# Mutating a nanobody against a Gfo/Idh/MocA family protein

The target was a Gfo/Idh/MocA family protein from Alphaproteobacteria.

Target sequence: MTTWGLIGASTIAAEHMIGAFRSNGGQITSVLSADAERAERYAEAHGITRGMTSLEEMLADPGLDAVYISTTNEKHFAQAMAAIAAGKHVLCEKPLATTIGDA

Starting nanobody, numbered sequentially along the chain: EVQLVESGGGLVQAGGSLRLSCAASGSDFSISNVGWYRQAPGKQRVVVASISPILYRAYSNSVKGRFTISRDNAKNTVYLQMNSLKPEDTAVYYCWLKRMGGPPYWGQGTQVTVSS

Predicted starting complex, target first:
């Protein structure tokens, strides 16, 4: 069973990814937002164990296997690099700007 | 079979220091994430610190700046240097080891008691 942390309290995670992770036998134990109240409300709304504001604290969890990153492109690289260095699997939301620019 | 043995716990006054050690046997220690949880009586286990095979260190907010995690791959040992101890740090400290994609392994724990 894969244990996920959500980096970003996003609509895409809520509409698609939480359900997909759970249907594949995964569980979601944390969600990260810069706003503590948003993190807690999002966690409560989606049955997630903890809302958090510290990426380092999320990555310190030995029970965490993987992170899904749905923040802005400016933050994706730094967050992905920290997660990889902490020994976690990373799934990033692809930037839509490239797709929109081609259109 | 992975076995983890913690040591270094004890009674210490607030403001003091302790150094915990955890020796691993029968493991892929050098390629594993290792770290510490703690659990006070009647409370849930909480994260303390972790260190990856490439020496990325991560700490919970409650210990950052006071605790330092390190590892010695030649001795298959992870350490937790605990400085500026507070009564709130009183707990059983468990070491853990986890290979990427694998299950975590736990030690039996070592008691740390911080008195005022």
């Amino acid at each position: 069973m894969t244990t996920w942390g959500l980096i970003g309290a996003s609509t895409i995670a809520a509409e698609h990814m939480i359900g997909a992770f759970r249907s594949n036998g995964g569980q979601i134990t944390s969600v990260l937002s810069a706003d503590a109240e948003r993190a807690e409300r999002y966690a409560e709304a989606h049955g997630i164990t903890r809302g958090m504001t510290s990426l380092e604290e999320m990555l310190a969890d030995p029970g965490l296997d993987a992170v899904y990153i749905s923040t802005t492109n400016e933050k994706h690289f730094a967050q992905a690099m920290a997660a990889i260095a902490a020994g976690k699997h990373v799934l990033c939301e692809k930037p839509l700007a490239t797709t929109i620019g081609d259109a | 079979e992975v076995q983890l043995v913690e040591s270094g716990g004890g009674l210490v006054q607030a403001g003091g220091s302790l150094r915990l050690s955890c020796a691993a046997s029968g493991s892929d220690f050098s390629i594993s994430n290792v770290g510490w949880y703690r659990q006070a009586p009647g409370k849930q286990r909480v994260v303390v610190a972790s260190i990856s095979p490439i020496l990325y260190r991560a700490y919970s907010n409650s210990v950052k700046g006071r605790f330092t995690i390190s590892r010695d791959n030649a001795k298959n040992t992870v350490y937790l240097q605990m400085n500026s101890l507070k009564p709130e740090d009183t707990a059983v400290y468990y070491c853990w080891l986890k290979r990427m994609g694998g299950p975590p392994y736990w030690g039996q724990g070592t008691q740390v008691t911080v008195s005022s």

All structures and effects on binding were computed from a model's assessment of the interface, and none was measured.

## CDR2 against the target's helices

The first mutant, S52V, had far lower predicted affinity than the starting nanobody, which served as the template. In the binder's CDR2 loop, Ser52 had hydrogen-bonded to the backbone of target Ala85 and rested against Ala86. With valine, the model could not place the binder reliably. Valine has no hydroxyl and is bulkier, so a lost bond and crowding were both plausible causes.

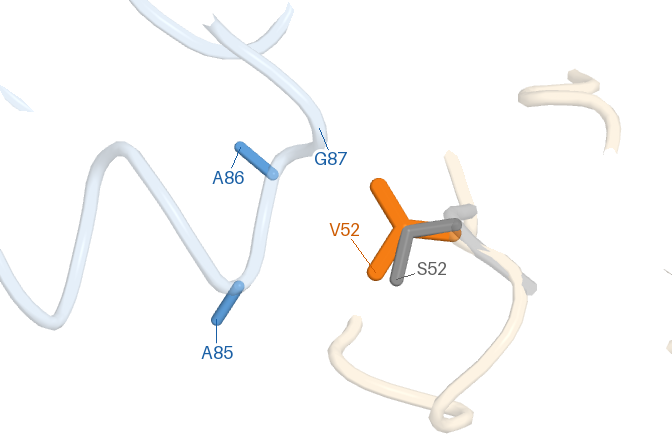
S52V beside target Ala85, Ala86 and Gly87, with the old side chain in gray, the new one in orange and target residues in blue. Each close-up shows one of several predicted models, with close polar atoms joined by dashes; the description keeps to bonds found in a majority of the models.

S52I+A58H also came out far behind in the prediction. Besides removing the same hydroxyl, it put a ring in place of binder Ala58, whose methyl group had lain against target Glu56 and Ala60. No dependable complex emerged, and this mutant alone could not separate the two effects.

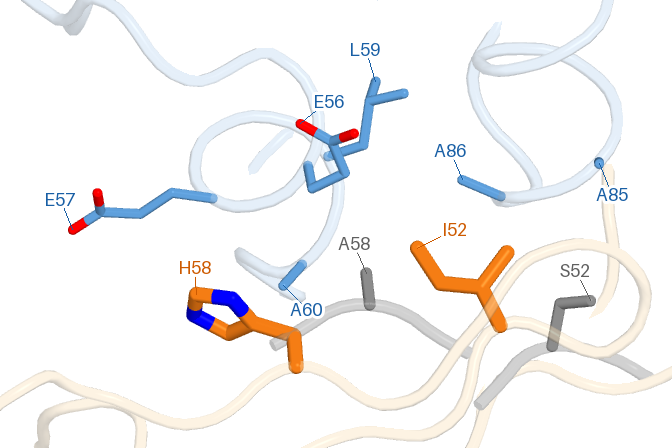
S52I+A58H with target Glu56, Ala60, Ala85 and Ala86.

S50E made the nanobody much less likely to bind, by the model. Ser50 of CDR2 had sat against target Ala60, whereas the mutant's placement was uncertain. A long, negative side chain probably fitted poorly here, particularly with target Asp61 nearby.

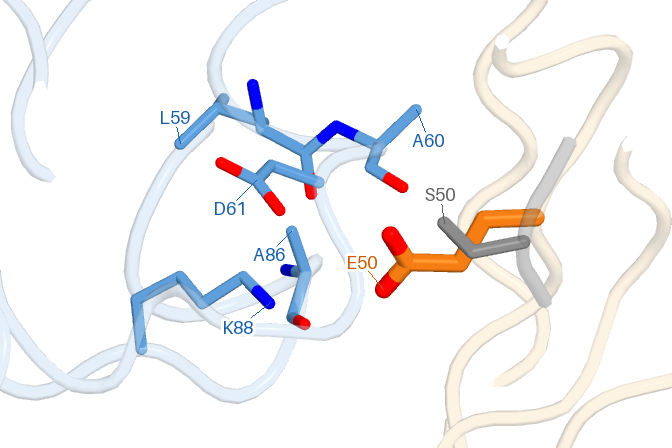
S50E near target Ala60, Asp61, Ala86 and Lys88.

R57G left predicted affinity about the same and was not kept. Arg57, also in CDR2, had only grazed target Glu56, and glycine did likewise. Despite their opposite charges, the arginine and glutamate apparently contributed little as a pair.

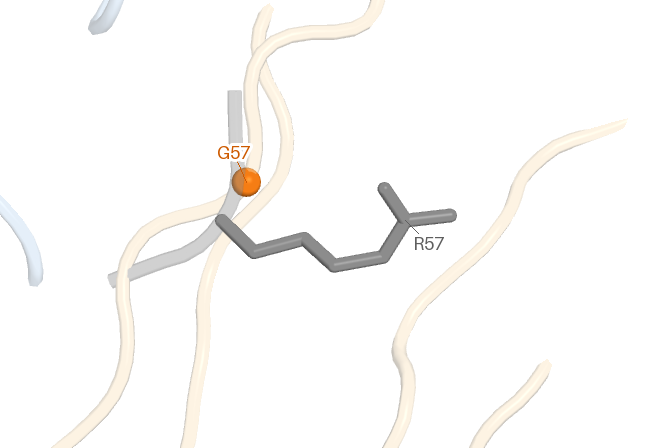
R57G, with no target residue near enough to be drawn.

## CDR1 and the charge on CDR3

D28I+K98R came out level with the template in the prediction, and neither mutation was carried forward. Position 28 in CDR1 made no consistent contact with either side chain. In CDR3, Arg98 preserved the lysine's salt bridge to target Asp65 and added a hydrogen bond to the backbone of Pro62, while binder Tyr56 picked up target Leu59. The extra contacts brought no evident benefit.

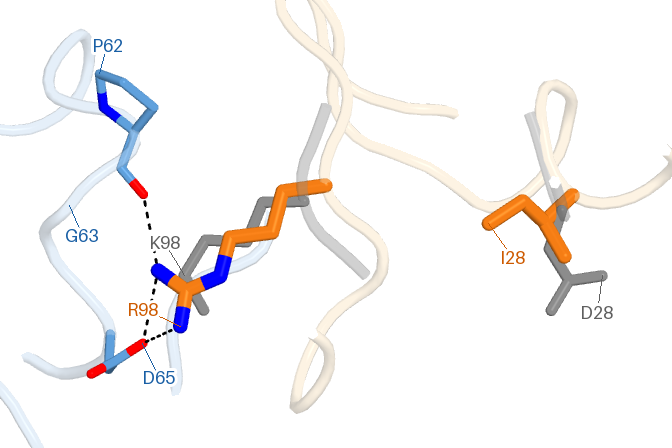
The D28I+K98R mutant, shown with target Pro62, Gly63 and Asp65.

## CDR2 positions 56 to 58

With A58H alone, predicted affinity decreased sharply. The alanine's fit against target Glu56 and Ala60 gave way to a complex the model could not settle. This mutation was therefore enough to cause a loss like that of the earlier double mutant, although the effect of S52I remained unknown.

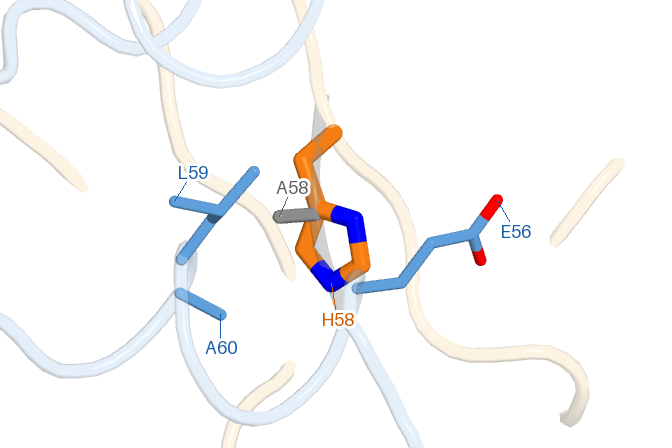
A58H beside target Glu56, Leu59 and Ala60.

A58F fell far behind in the prediction too, again without a trustworthy binding arrangement. A polar ring and a nonpolar ring had now fared alike, suggesting that the difficulty was size. The target helix seemed to leave room for little more than a methyl group.

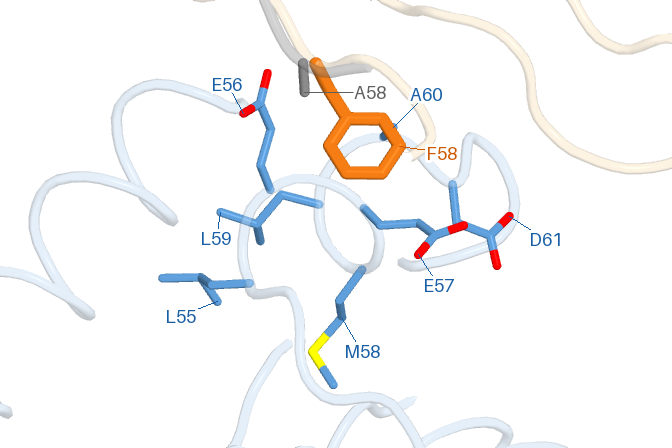
A58F laid onto the template's pose, alongside target residues Leu55 to Asp61.

R57S made no appreciable difference to predicted binding, so the template stood. Serine skimmed target Glu56 just as arginine and glycine had. Adjacent residues in a strand tend to point in opposite directions, which may explain why binder position 57 was so much more tolerant than 58.

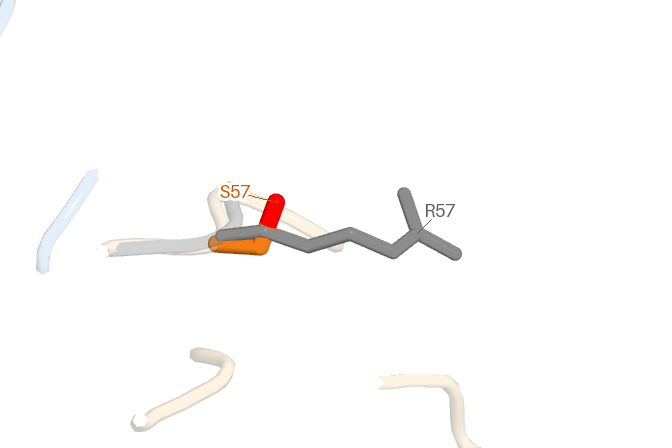
R57S, with no target residue within drawing distance.

By the model, Y56R was less likely to bind. The binder's tyrosine had covered target Ala85 and Ala86, and the arginine mutant had no well-defined position on the target. Alanine side chains offer nothing to balance a charge, so this patch probably suited an aromatic ring better.

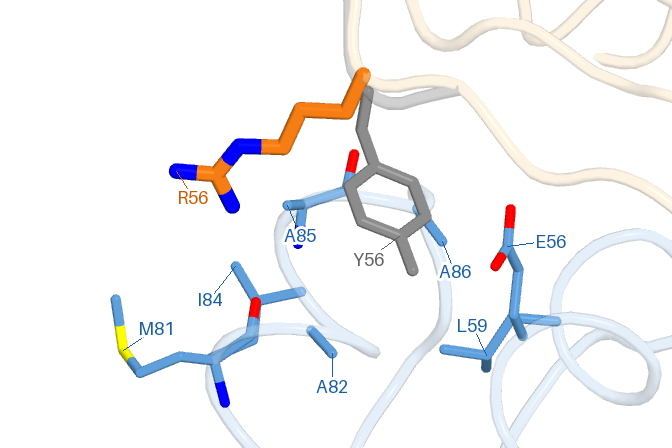
Y56R laid onto the template's pose, near target Leu59, Ala82, Ala85 and Ala86.

## The edge around target Ala85

Predicted affinity held roughly steady with I54Y, which was not adopted. In CDR2, Ile54 had touched target Ala85, whereas tyrosine lay against Gly87. Elsewhere, binder Tyr56 gained contact with target Leu59, and binder Asn61 lost its hydrogen bond to target Glu57. These changes may have offset one another.

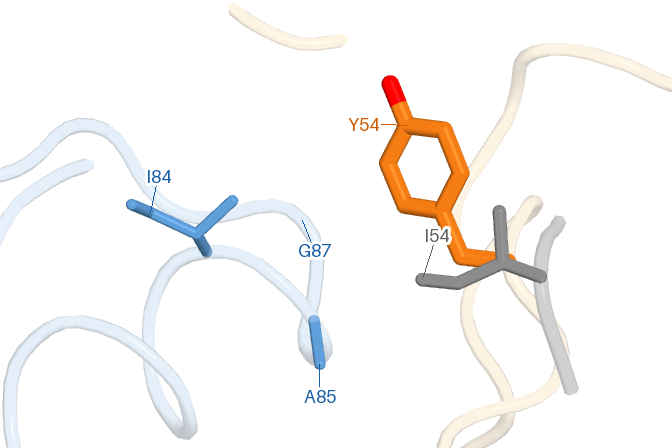
I54Y with target Ile84, Ala85 and Gly87.

N33T+I54V came out ahead in the prediction and became the template. In CDR1, Asn33 had brushed target Ala86 and Gly87, and threonine brushed only Ala86. The smaller Val54 kept the contact with target Ala85. Binder Lys98 now leaned on target Pro62, while the bond from binder Asn61 to target Glu57 disappeared. These contacts did not clearly explain the gain, and neither mutation could be credited alone.

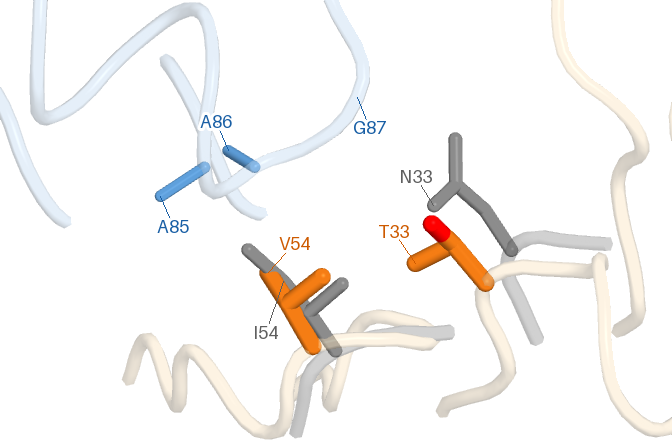
N33T+I54V beside target Ala85, Ala86 and Gly87.

## CDR3 and the nonpolar contacts of CDR2

Against this new template, K98L+P104V caused a large decrease in predicted affinity. Binder Lys98 had paired with target Asp65 and lain against Pro62, which binder Pro104 scarcely reached. The mutant yielded no credible complex. Leucine cannot form a salt bridge, so losing the charge was a reasonable suspect, but the two CDR3 mutations were not tested separately.

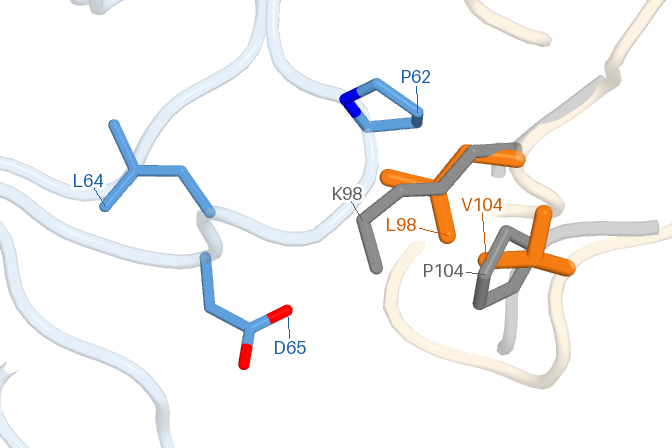
K98L+P104V laid onto the template's pose, with target Pro62, Leu64 and Asp65.

G101D increased predicted affinity and joined N33T+I54V in the template. Gly101 in CDR3 had made only glancing contact with target His89, but aspartate hydrogen-bonded to it. Binder Tyr56 also gained contact with target Leu59. A carboxylate is a good acceptor for a histidine ring's NH, and this pairing probably contributed to the improvement.

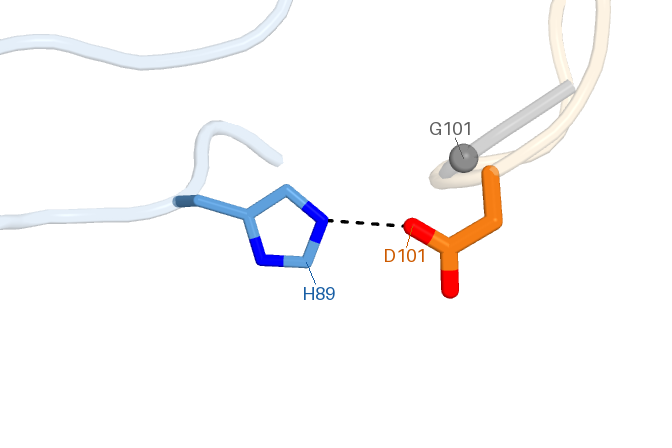
G101D next to target His89.

V54Y came out behind in the prediction, so valine stayed. Both side chains rested on target Ala85, and the contacts gave no clear reason for the loss. Tyrosine had earlier matched isoleucine here, but both the residue it replaced and the rest of the template had since changed. An outcome belongs to its particular comparison.

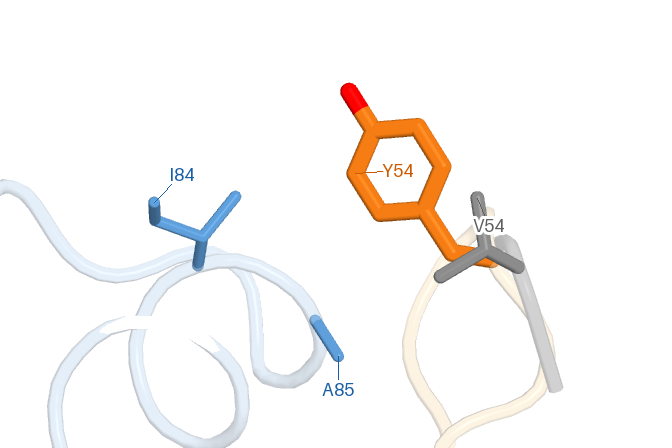
V54Y beside target Ile84 and Ala85.

P104I made binding far more likely, by the model, and was carried forward. Where the CDR3 proline had hardly met target Pro62, isoleucine nestled against it. Binder Asn61 also gained a hydrogen bond to target Ser54, and binder Met100 recovered its original contact with target Lys88. The longer nonpolar side chain plausibly covered the target's proline ring better, and removing the binder's proline may have let the loop adjust. This also pointed toward K98L as the problem in K98L+P104V, though valine need not behave like isoleucine.

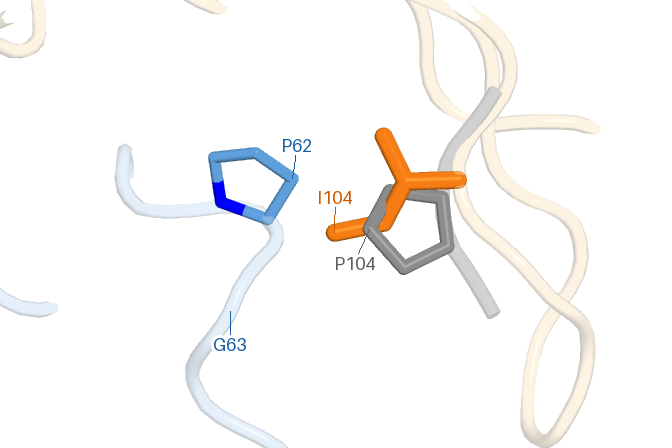
P104I with target Pro62 and Gly63.

With Y56F+M100F, predicted affinity decreased, and the template was retained. Binder Phe56 kept the tyrosine's contacts with target Leu59, Ala82, Ala85 and Ala86. Binder Phe100 still met target His89, as methionine had, but exchanged Lys88 for Gly87. The cost could have come from the missing hydroxyl, from replacing a flexible chain with a rigid ring, or from both.

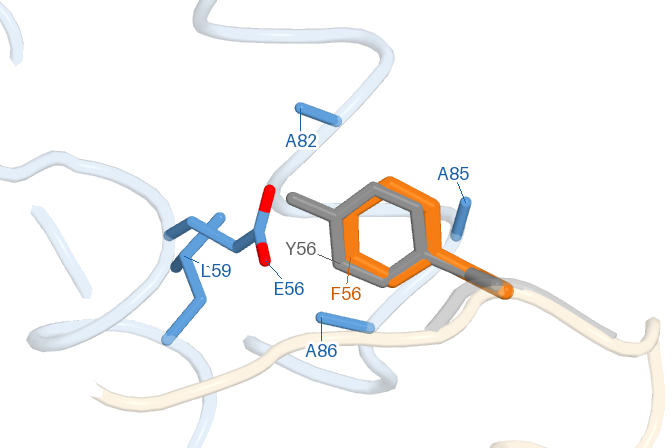
Y56F among target Leu59, Ala82, Ala85 and Ala86.

## The whole interface

The best design carried N33T+I54V+G101D+P104I and came out far ahead of the starting nanobody in the prediction, with a confidently modelled interface.

Final sequence: EVQLVESGGGLVQAGGSLRLSCAASGSDFSISTVGWYRQAPGKQRVVVASISPVLYRAYSNSVKGRFTISRDNAKNTVYLQMNSLKPEDTAVYYCWLKRMDGPIYWGQGTQVTVSS

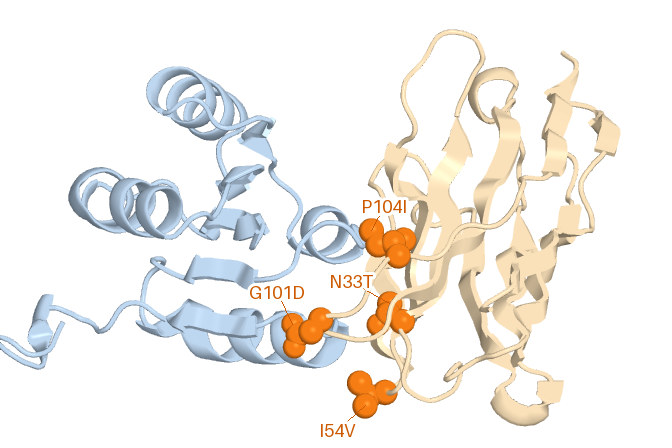
The final complex, with the target in pale blue, the binder in pale orange and side chains that differ from the start as orange spheres.

Against the target's helices, the predictions favored small CDR2 residues: Ser50 beside target Ala60, Ser52 bonding to the backbone of target Ala85, and Ala58 against target Glu56 and Ala60. They also favored aromatic Tyr56 over the nonpolar patch of target Leu59, Ala82, Ala85 and Ala86, with compact Val54 at its edge. Binder position 57 tolerated both replacements tried.

In CDR3, the predictions favored nonpolar Ile104 on target Pro62 and a hydrogen-bonding Asp101 at target His89, with Met100 retained alongside. A positive residue at binder position 98 seemed the safer choice, although Lys98 in the final model touched target Pro62 without its earlier salt bridge.

Other binder contacts were never varied, so their preferences remained untested. Tyr37, Val47 and Trp96 met the target's Ala60 to Pro62 stretch, while Tyr59, Ser60, Asn61 and Lys64 engaged the patch formed by target Ser54, Glu56 and Glu57.

On the binder, the predictions argued against glutamate at 50, valine at 52, arginine at 56, rings at 58 and tyrosine in place of Val54, as well as the pairs K98L+P104V and Y56F+M100F.